The starting design was a 117-residue nanobody (VHH) modelled against a mostly helical surface of chemosensory protein CSP2 from Olethreutinae. All structures and binding effects here were predictions from computer-generated interfaces, with nothing measured.

Target sequence: MRLLILLSLGLFAGTMAGDIEDMFKVDPEPLLKDQDKWKVLFECLMDRAPCGEYQIVRDTLPKVLASKCEQCTPEQKEKLDNVVKAYLDKYPKDYAEIMNKYFPKPE

Starting nanobody: QWQLVESGGGLVQAGGSLRLSCTASGFTVSNRPAGWYRQTAGNEREWVAFITSRGRTVYADSVKGRFTISRDNAKNTVYLQMNSLKPEDTAVYYCAALLRALLSASWGQGTPVTVSS

Predicted structure:
């Protein structure tokens, strides 16, 4: 009974696969078309502002980057690659800062 | 295996120039975003220059006008031309390229640059 209660409390946290799926529910199109929405996400990822609706991205994206998307489905990898290519082409300076913060450093 | 190898670092006097090279093996850098980063002793790594898959270039304010990033697809190489070097440019310079899915990067081992006054 106590173990089941502890597991129930812990199960309010999503799995890595579920967190990835929830992150993909964030619509990329407003971020590509609205620089103000992009800046909200960017400042959140840089830990300079509250995340609001982008909290799932702030919580999930670092784990995805650290694991090289190994728990992503092939379809999720393709979607993310296309979305990131679009963000990188539109916001290359901001994305370079994100890479510097979150990509693994050389030893 | 996928590797990036930096070269071209060394000792140079202030006002001088160096050209860094970053050659990829095991994968191609054409149509991949790539960049140069640097790390000074006791400080966090900072980005220096970036080139997108479509060839758009961007620079940190501290190097704009002095450094130029470029790519030679035939040689599978990304370059950083560094002109008008200053002592504060002294760092280990790292090349990075984004791999499949743009969620991961391959990093080189770094090439040291020392700019003496």
């Amino acid at each position: 009974m106590r173990l089941l209660i502890l597991l129930s409390l812990g199960l309010f946290a999503g799995t890595m696969a579920g967190d990835i799926e929830d992150m993909f529910k964030v619509d990329p199109e407003p971020l590509l078309k609205d620089q103000d929405k992009w800046k909200v996400l960017f400042e959140c990822l840089m830990d300079r502002a509250p995340c609001g609706e982008y909290q799932i991205v702030r919580d999930t994206l670092p784990k995805v980057l650290a694991s090289k998307c190994e728990q992503c489905t092939p379809e999720q990898k393709e979607k993310l690659d296309n979305v990131v290519k679009a963000y990188l082409d539109k916001y290359p300076k901001d994305y370079a800062e994100i890479m510097n913060k979150y990509f693994p450093k050389p030893e | 295996q996928w590797q990036l190898v930096e070269s071209g670092g060394g000792l140079v006097q202030a006002g001088g120039s160096l050209r860094l090279s970053c050659t990829a093996s095991g994968f191609t850098v054409s149509n991949r975003p790539a960049g140069w980063y640097r790390q000074t002793a006791g400080n966090e790594r900072e980005w220096v220059a970036f080139i997108t898959s479509r060839g758009r270039t961007v620079y940190a304010d501290s190097v704009k006008g002095r450094f130029t990033i470029s790519r030679d697809n035939a040689k599978n190489t990304v370059y950083l031309q560094m002109n008008s070097l200053k002592p504060e440019d002294t760092a280990v310079y790292y090349c990075a390229a984004l791999l499949r899915a743009l969620l991961s990067a391959s990093w080189g081992q770094g090439t040291p640059v020392t700019v003496s006054s």

Numbering is sequential along each chain, and residues belong to the nanobody unless marked as the target's. CDR3 lay across target Asp81, Val84 and Phe103, while CDR2 met target Leu88, Asp89 and Pro92. Framework residues covered the target from Lys93 to Pro106. Each design was made from the best one so far, called the parent.

## Design 1: p.Arg100Asn

Arg100 in CDR3 only grazed target Asp81. When p.Arg100Asn was introduced, the predicted complex was about as tight as before, and the parent stayed. Asparagine was equally peripheral, suggesting that the positive charge had contributed little.

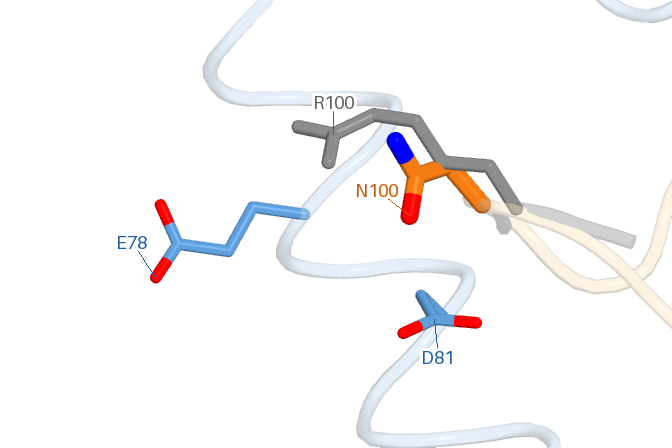
The p.Arg100Asn substitution, with the old side chain gray, the new one orange, and target Glu78 and Asp81 blue. In every panel, a dashed line is a polar contact in that particular model; the description keeps to bonds found in a majority of the models.

## Design 2: p.Arg56Lys

Arg56 in CDR2 hydrogen-bonded to the backbone of target Asp89 and rested against target Pro92. The predicted effect of p.Arg56Lys on binding was positive, and this became the parent. Lysine kept the charge and the hydrogen bond but left the proline, so the contacts alone did not explain the gain.

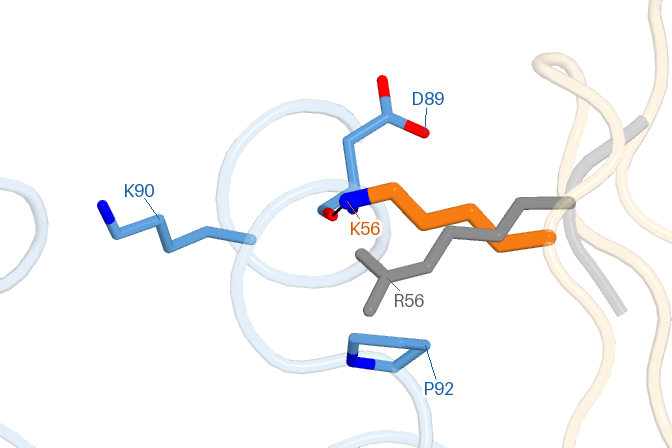
The p.Arg56Lys substitution beside target Asp89, Lys90 and Pro92.

## Design 3: p.Thr52Asn

Thr52 in CDR2 sat against target Leu88. Per the model, p.Thr52Asn probably lowered affinity, and it was dropped. Asparagine traded that packing for a hydrogen bond to the leucine's backbone, while Lys56 lost its bond to target Asp89 and settled on target Pro92. The new polar contact apparently did not repay those losses.

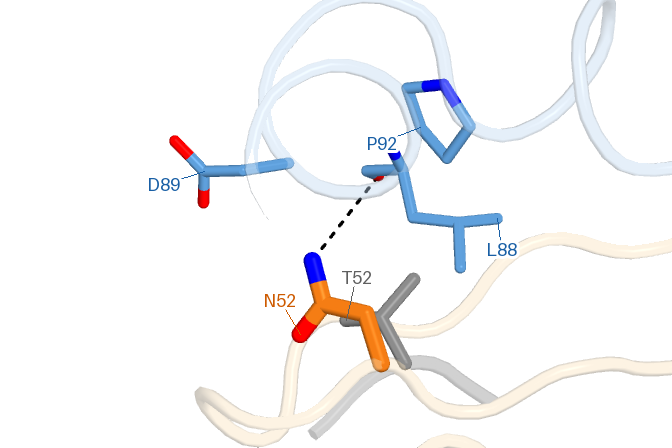
The p.Thr52Asn substitution with target Leu88, Asp89 and Pro92.

## Design 4: p.Leu98Val and p.Leu102Asn

In CDR3, Leu98 contacted target Met99 and Phe103, and Leu102 touched target Val84. The modelled interface after both substitutions was plausibly as stable as before, so neither was kept.

Val98 met target Tyr95 and Met99. Asn102 stayed on target Val84, bonded through its backbone to target Asp81 and Tyr95, and added a side-chain hydrogen bond to that aspartate. Framework and CDR2 contacts also shifted. The extra bonds may simply have balanced the loss of hydrophobic surface.

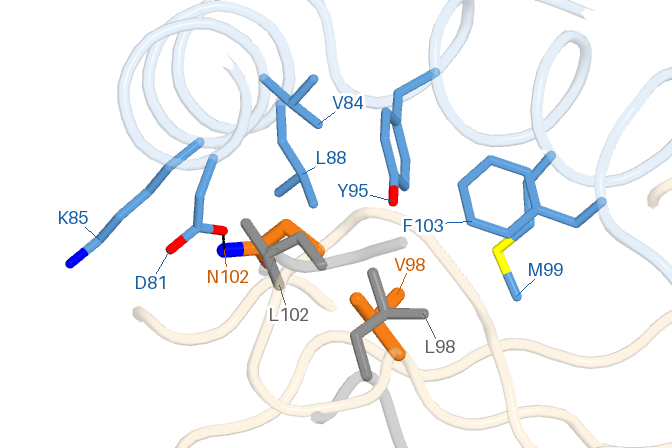
The p.Leu98Val and p.Leu102Asn substitutions among target Asp81, Val84, Tyr95, Met99 and Phe103.

## Design 5: p.Arg54Asn

Arg54 in CDR2 formed a salt bridge with target Asp89. With p.Arg54Asn in place, the complex was predicted to be essentially no different, and the parent stood. Asparagine hardly reached the aspartate. The bridge was perhaps worth little, as is common where water competes for both charges.

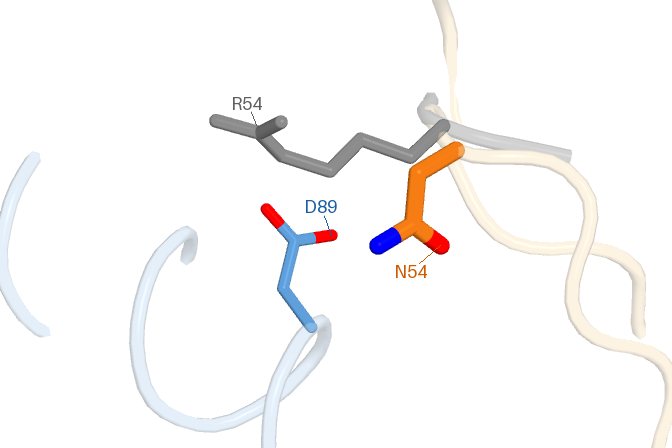
The p.Arg54Asn substitution next to target Asp89.

## Design 6: p.Pro33Asp

Pro33 in CDR1 leaned on target Leu88. The computed effect of p.Pro33Asp on binding was neutral, so proline remained. Aspartate touched the same leucine, which suggested that this contact did not depend on the proline ring.

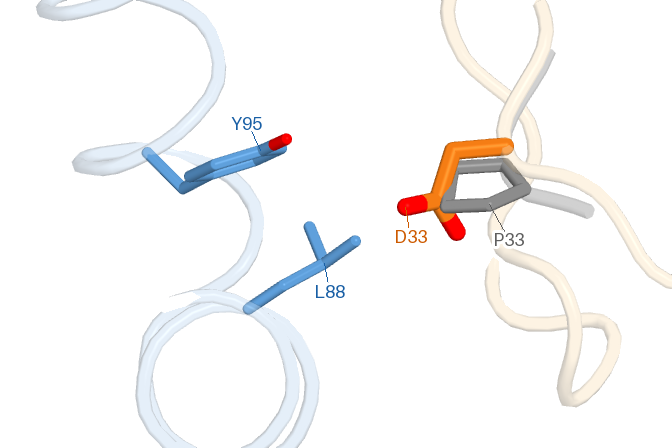
The p.Pro33Asp substitution with target Leu88 and Tyr95.

## Design 7: p.Leu102Ile and p.Ser104Thr

Leu102 lay against target Val84, and Ser104 against target Lys68. According to the model, these two beta-branched replacements probably did not alter affinity, and they were not retained. Ile102 merely brushed target Lys68 and Phe103, and Thr104 had no lasting contact. The original contacts may therefore have been modest contributors.

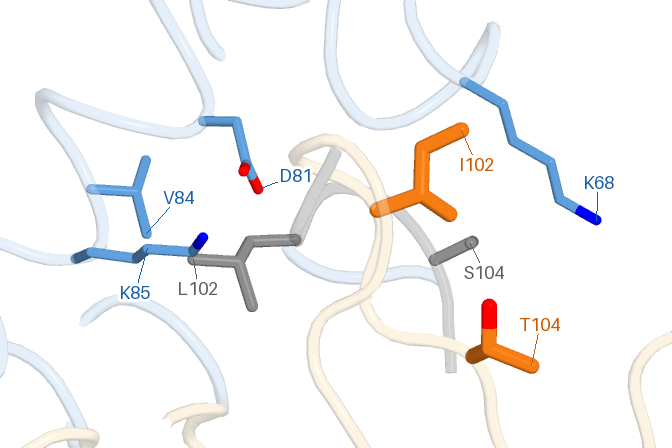
The p.Leu102Ile and p.Ser104Thr substitutions with target Lys68, Asp81, Val84 and Lys85.

## Design 8: p.Leu102Ala

This substitution trimmed Leu102, the neighbour of target Val84. The predicted interface afterwards was plausibly as stable as that of the parent, which stayed. Ala102 still reached the valine and met target Asp81 through packing and a backbone hydrogen bond. Thr52 picked up target Asp89, and Ala101 target Lys77, possibly compensating for the smaller side chain.

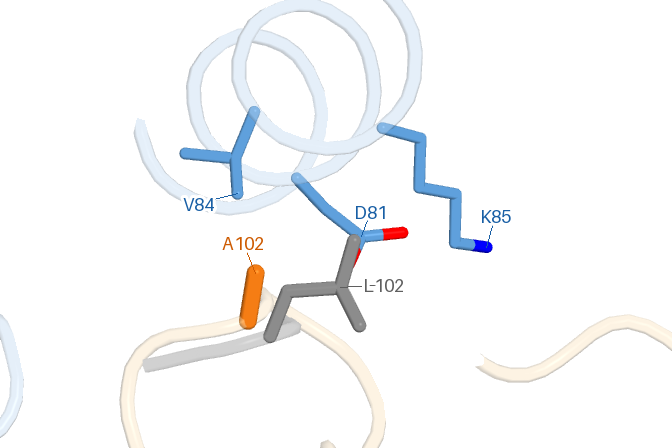
The p.Leu102Ala substitution beside target Asp81, Val84 and Lys85.

## Design 9: p.Val58Lys and p.Ala101Tyr

Val58 in CDR2 covered target Pro92 and Lys93, while Ala101 in CDR3 skimmed target Asp81. When both substitutions were introduced, the predicted complex was weaker, and they were discarded.

Tyr101 reached target Lys77 and made a backbone hydrogen bond to target Asp81. Lys58 kept only the proline contact, Asp61 lost its salt bridge to target Lys93, and the framework rearranged around target Asn100. Repulsion between Lys58 and target Lys93 was a possible cause, though neither substitution was tested alone.

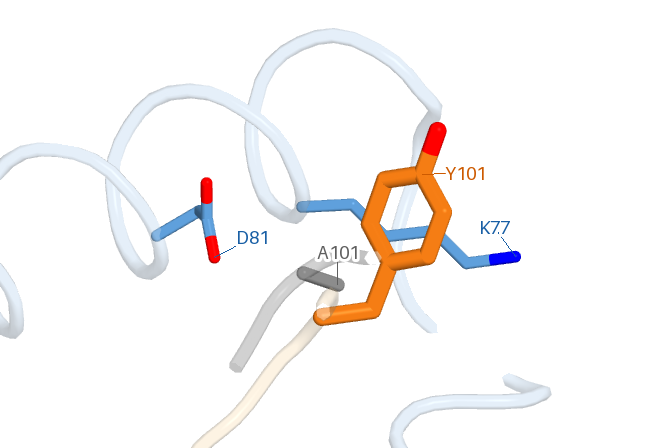
The p.Ala101Tyr substitution with target Lys77 and Asp81.

## Design 10: p.Thr52Val and p.Lys56Tyr

Thr52 touched target Leu88, and Lys56 bonded to the backbone of target Asp89. The pair's predicted effect on binding was negative, so the parent was unchanged. Val52 preserved the leucine contact, but Tyr56 lay on target Pro92 without the hydrogen bond, and Arg54 lost its salt bridge. Giving up both polar links to target Asp89 may have been the cost.

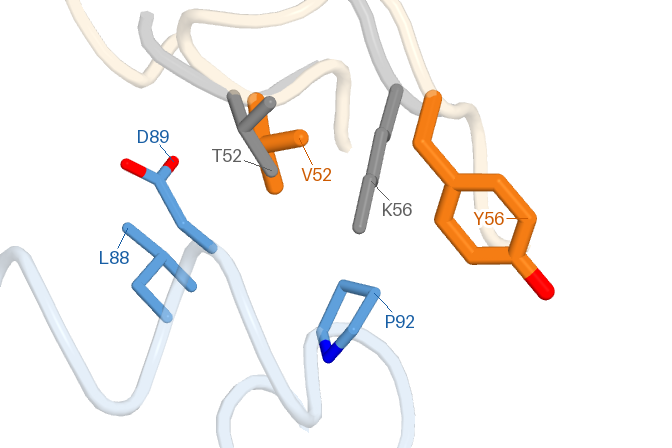
The p.Thr52Val and p.Lys56Tyr substitutions near target Leu88, Asp89 and Pro92.

## Design 11: p.Ala101Arg and p.Leu102Ala

Ala101 was at the fringe of target Asp81, and Leu102 contacted target Val84. Per the model, this combination probably left affinity unchanged, and it was set aside. Arg101 formed no salt bridge with the aspartate, so its charge seemingly went unused. Ala102 held the valine contact, while the framework exchanged some contacts for others.

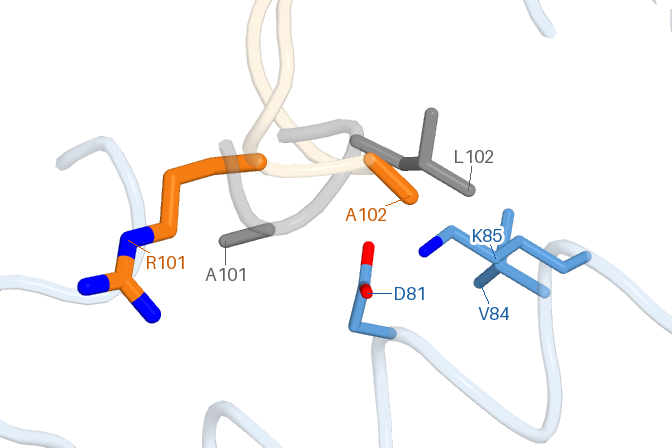
The p.Ala101Arg and p.Leu102Ala substitutions with target Asp81, Val84 and Lys85.

## Design 12: p.Leu103Ile and p.Ser104Tyr

Leu103 nestled against target Cys69 and Leu80, and Ser104 met target Lys68. After both substitutions, the modelled interface was plausibly about as stable, and the parent remained.

Ile103 had no persistent partner, and Leu98 and Leu102 lost target Met99 and Val84, respectively. However, Tyr104 found target Phe103, and Arg45 gained hydrogen bonds to target Asn100, perhaps offsetting the looser CDR3 packing.

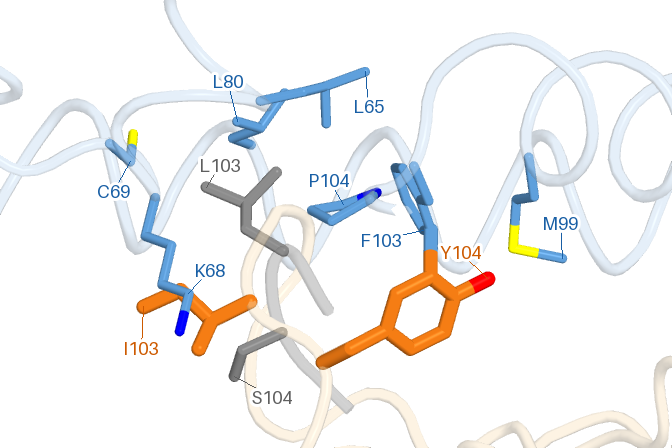
The p.Leu103Ile and p.Ser104Tyr substitutions among target Lys68, Cys69, Leu80 and Phe103.

## Design 13: p.Lys56Arg and p.Ala101Pro

Lys56 bonded to the backbone of target Asp89, and Ala101 scarcely met target Asp81. When both were replaced, the computed complex was no tighter or weaker to speak of, so the parent stayed. Arg56 kept the bond and regained target Pro92, Pro101 remained marginal, and Leu98 added target Tyr95. Since lysine had been preferred in design 2, proline may have offset the reversion, but it was never tried alone.

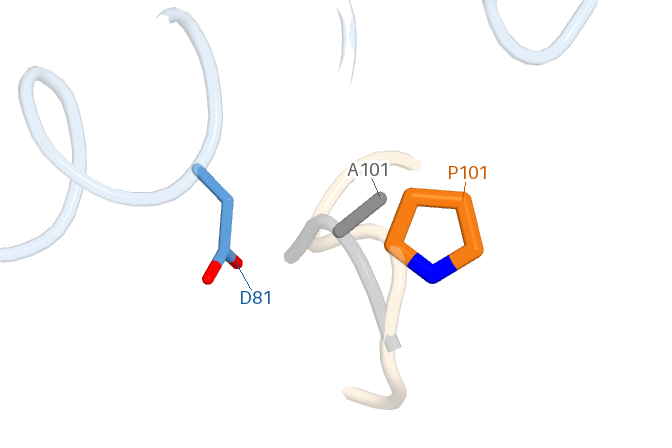
The p.Ala101Pro substitution beside target Asp81.

## Design 14: p.Ala101Ser and p.Ser104Glu

Ala101 made only glancing contact with target Asp81, and Ser104 rested on target Lys68. The predicted effect of the two substitutions on binding was positive, and both joined Lys56 in the parent.

The Ser101 hydroxyl hydrogen-bonded to target Asp81, and Glu104 kept the lysine contact, now with a complementary charge. Either could have supplied the gain, which came despite the loss of the Arg54 salt bridge.

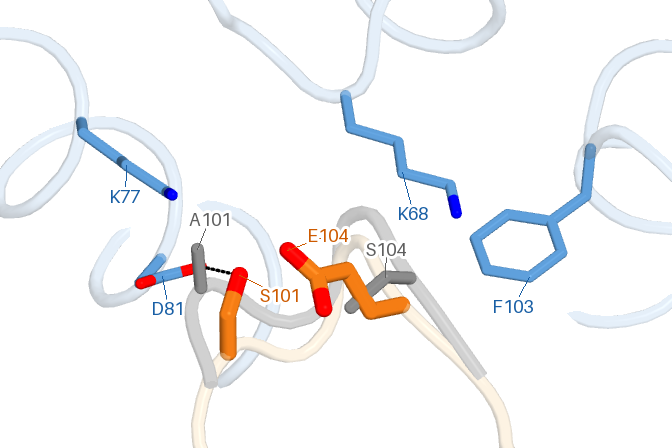
The p.Ala101Ser and p.Ser104Glu substitutions with target Lys68, Lys77, Asp81 and Phe103.

## Design 15: p.Arg100Asp and p.Leu102Phe

In this parent, Arg100 had no stable partner. Leu102 touched target Val84 and Lys85 and bonded through its backbone to target Asp81. Per the model, the substitutions together probably boosted affinity, and both were carried forward.

Asp100 made a backbone hydrogen bond to target Lys85. Phe102 lay against target Lys85 and Leu88, with its backbone bonded to target Asp81 and Tyr95. Trp107 also gained a bond to the backbone of target Pro104. An acid likely suited the nearby lysine better than arginine had, and the ring may have covered the helix more fully, although their shares could not be separated.

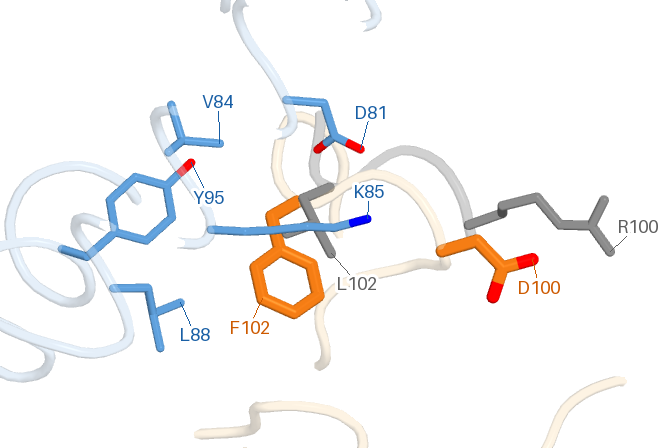
The p.Arg100Asp and p.Leu102Phe substitutions near target Asp81, Lys85, Leu88 and Tyr95.

## Design 16: p.Asp100Asn and p.Phe102Ala

Asp100 bonded to target Lys85, and the Phe102 ring spanned target Lys85 and Leu88. The predicted interface after both substitutions was plausibly less stable, and the parent was retained.

Asn100 lost the hydrogen bond. Ala102 kept its backbone bonds and touched target Val84 and Lys85, but fell short of target Leu88. Phe50 and Leu98 lost target Met99 and Phe103, respectively, although Phe50 gained target Tyr95. The backbone bonds at 102 thus seemed insufficient without the acid, the ring or both.

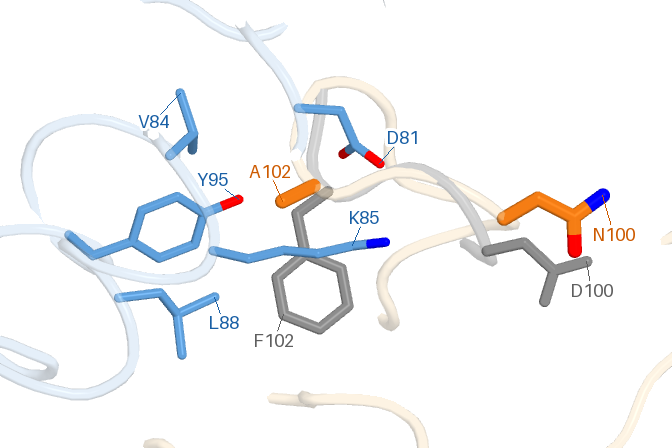
The p.Asp100Asn and p.Phe102Ala substitutions with target Asp81, Val84, Lys85, Leu88 and Tyr95.

## What the predictions favored

Design 15 was the best overall and was predicted to bind far better than the start. It carried p.Arg56Lys, p.Arg100Asp, p.Ala101Ser, p.Leu102Phe and p.Ser104Glu.

Final nanobody: QWQLVESGGGLVQAGGSLRLSCTASGFTVSNRPAGWYRQTAGNEREWVAFITSRGKTVYADSVKGRFTISRDNAKNTVYLQMNSLKPEDTAVYYCAALLDSFLEASWGQGTPVTVSS

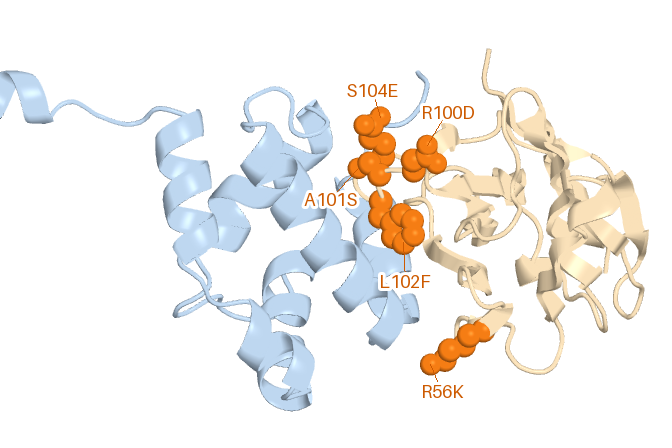
The whole final complex, with the target pale blue, the nanobody pale orange, and side chains that differ from the start as orange spheres.

The predictions favored a CDR3 with hydrophobic anchors and acids facing the target's lysines. Asp100 sat by target Lys85, and Glu104 touched target Lys68 and formed a salt bridge with target Lys77. A small hydrogen-bond donor at 101 suited target Asp81, and an aromatic ring at 102 reached target Leu88. These substitutions arrived in pairs, so the evidence supported them as pairs. Leu98 engaged target Tyr95, Met99 and Phe103, while Leu103 filled the patch around target Leu65, Leu80 and Val84.

Elsewhere, the favored interface had Phe50 and Thr52 on target Leu88, Lys56 and a compact, nonpolar Val58 on target Pro92, and Asp61 paired with target Lys93. Framework Tyr37, Arg45, Trp47 and Trp107 held the target's C-terminal stretch, while positions 33 and 54 tolerated the replacements tried. The models argued against asparagine at 52 and against three combinations: Lys58 with Tyr101, Val52 with Tyr56, and removing the acid at 100 together with the ring at 102.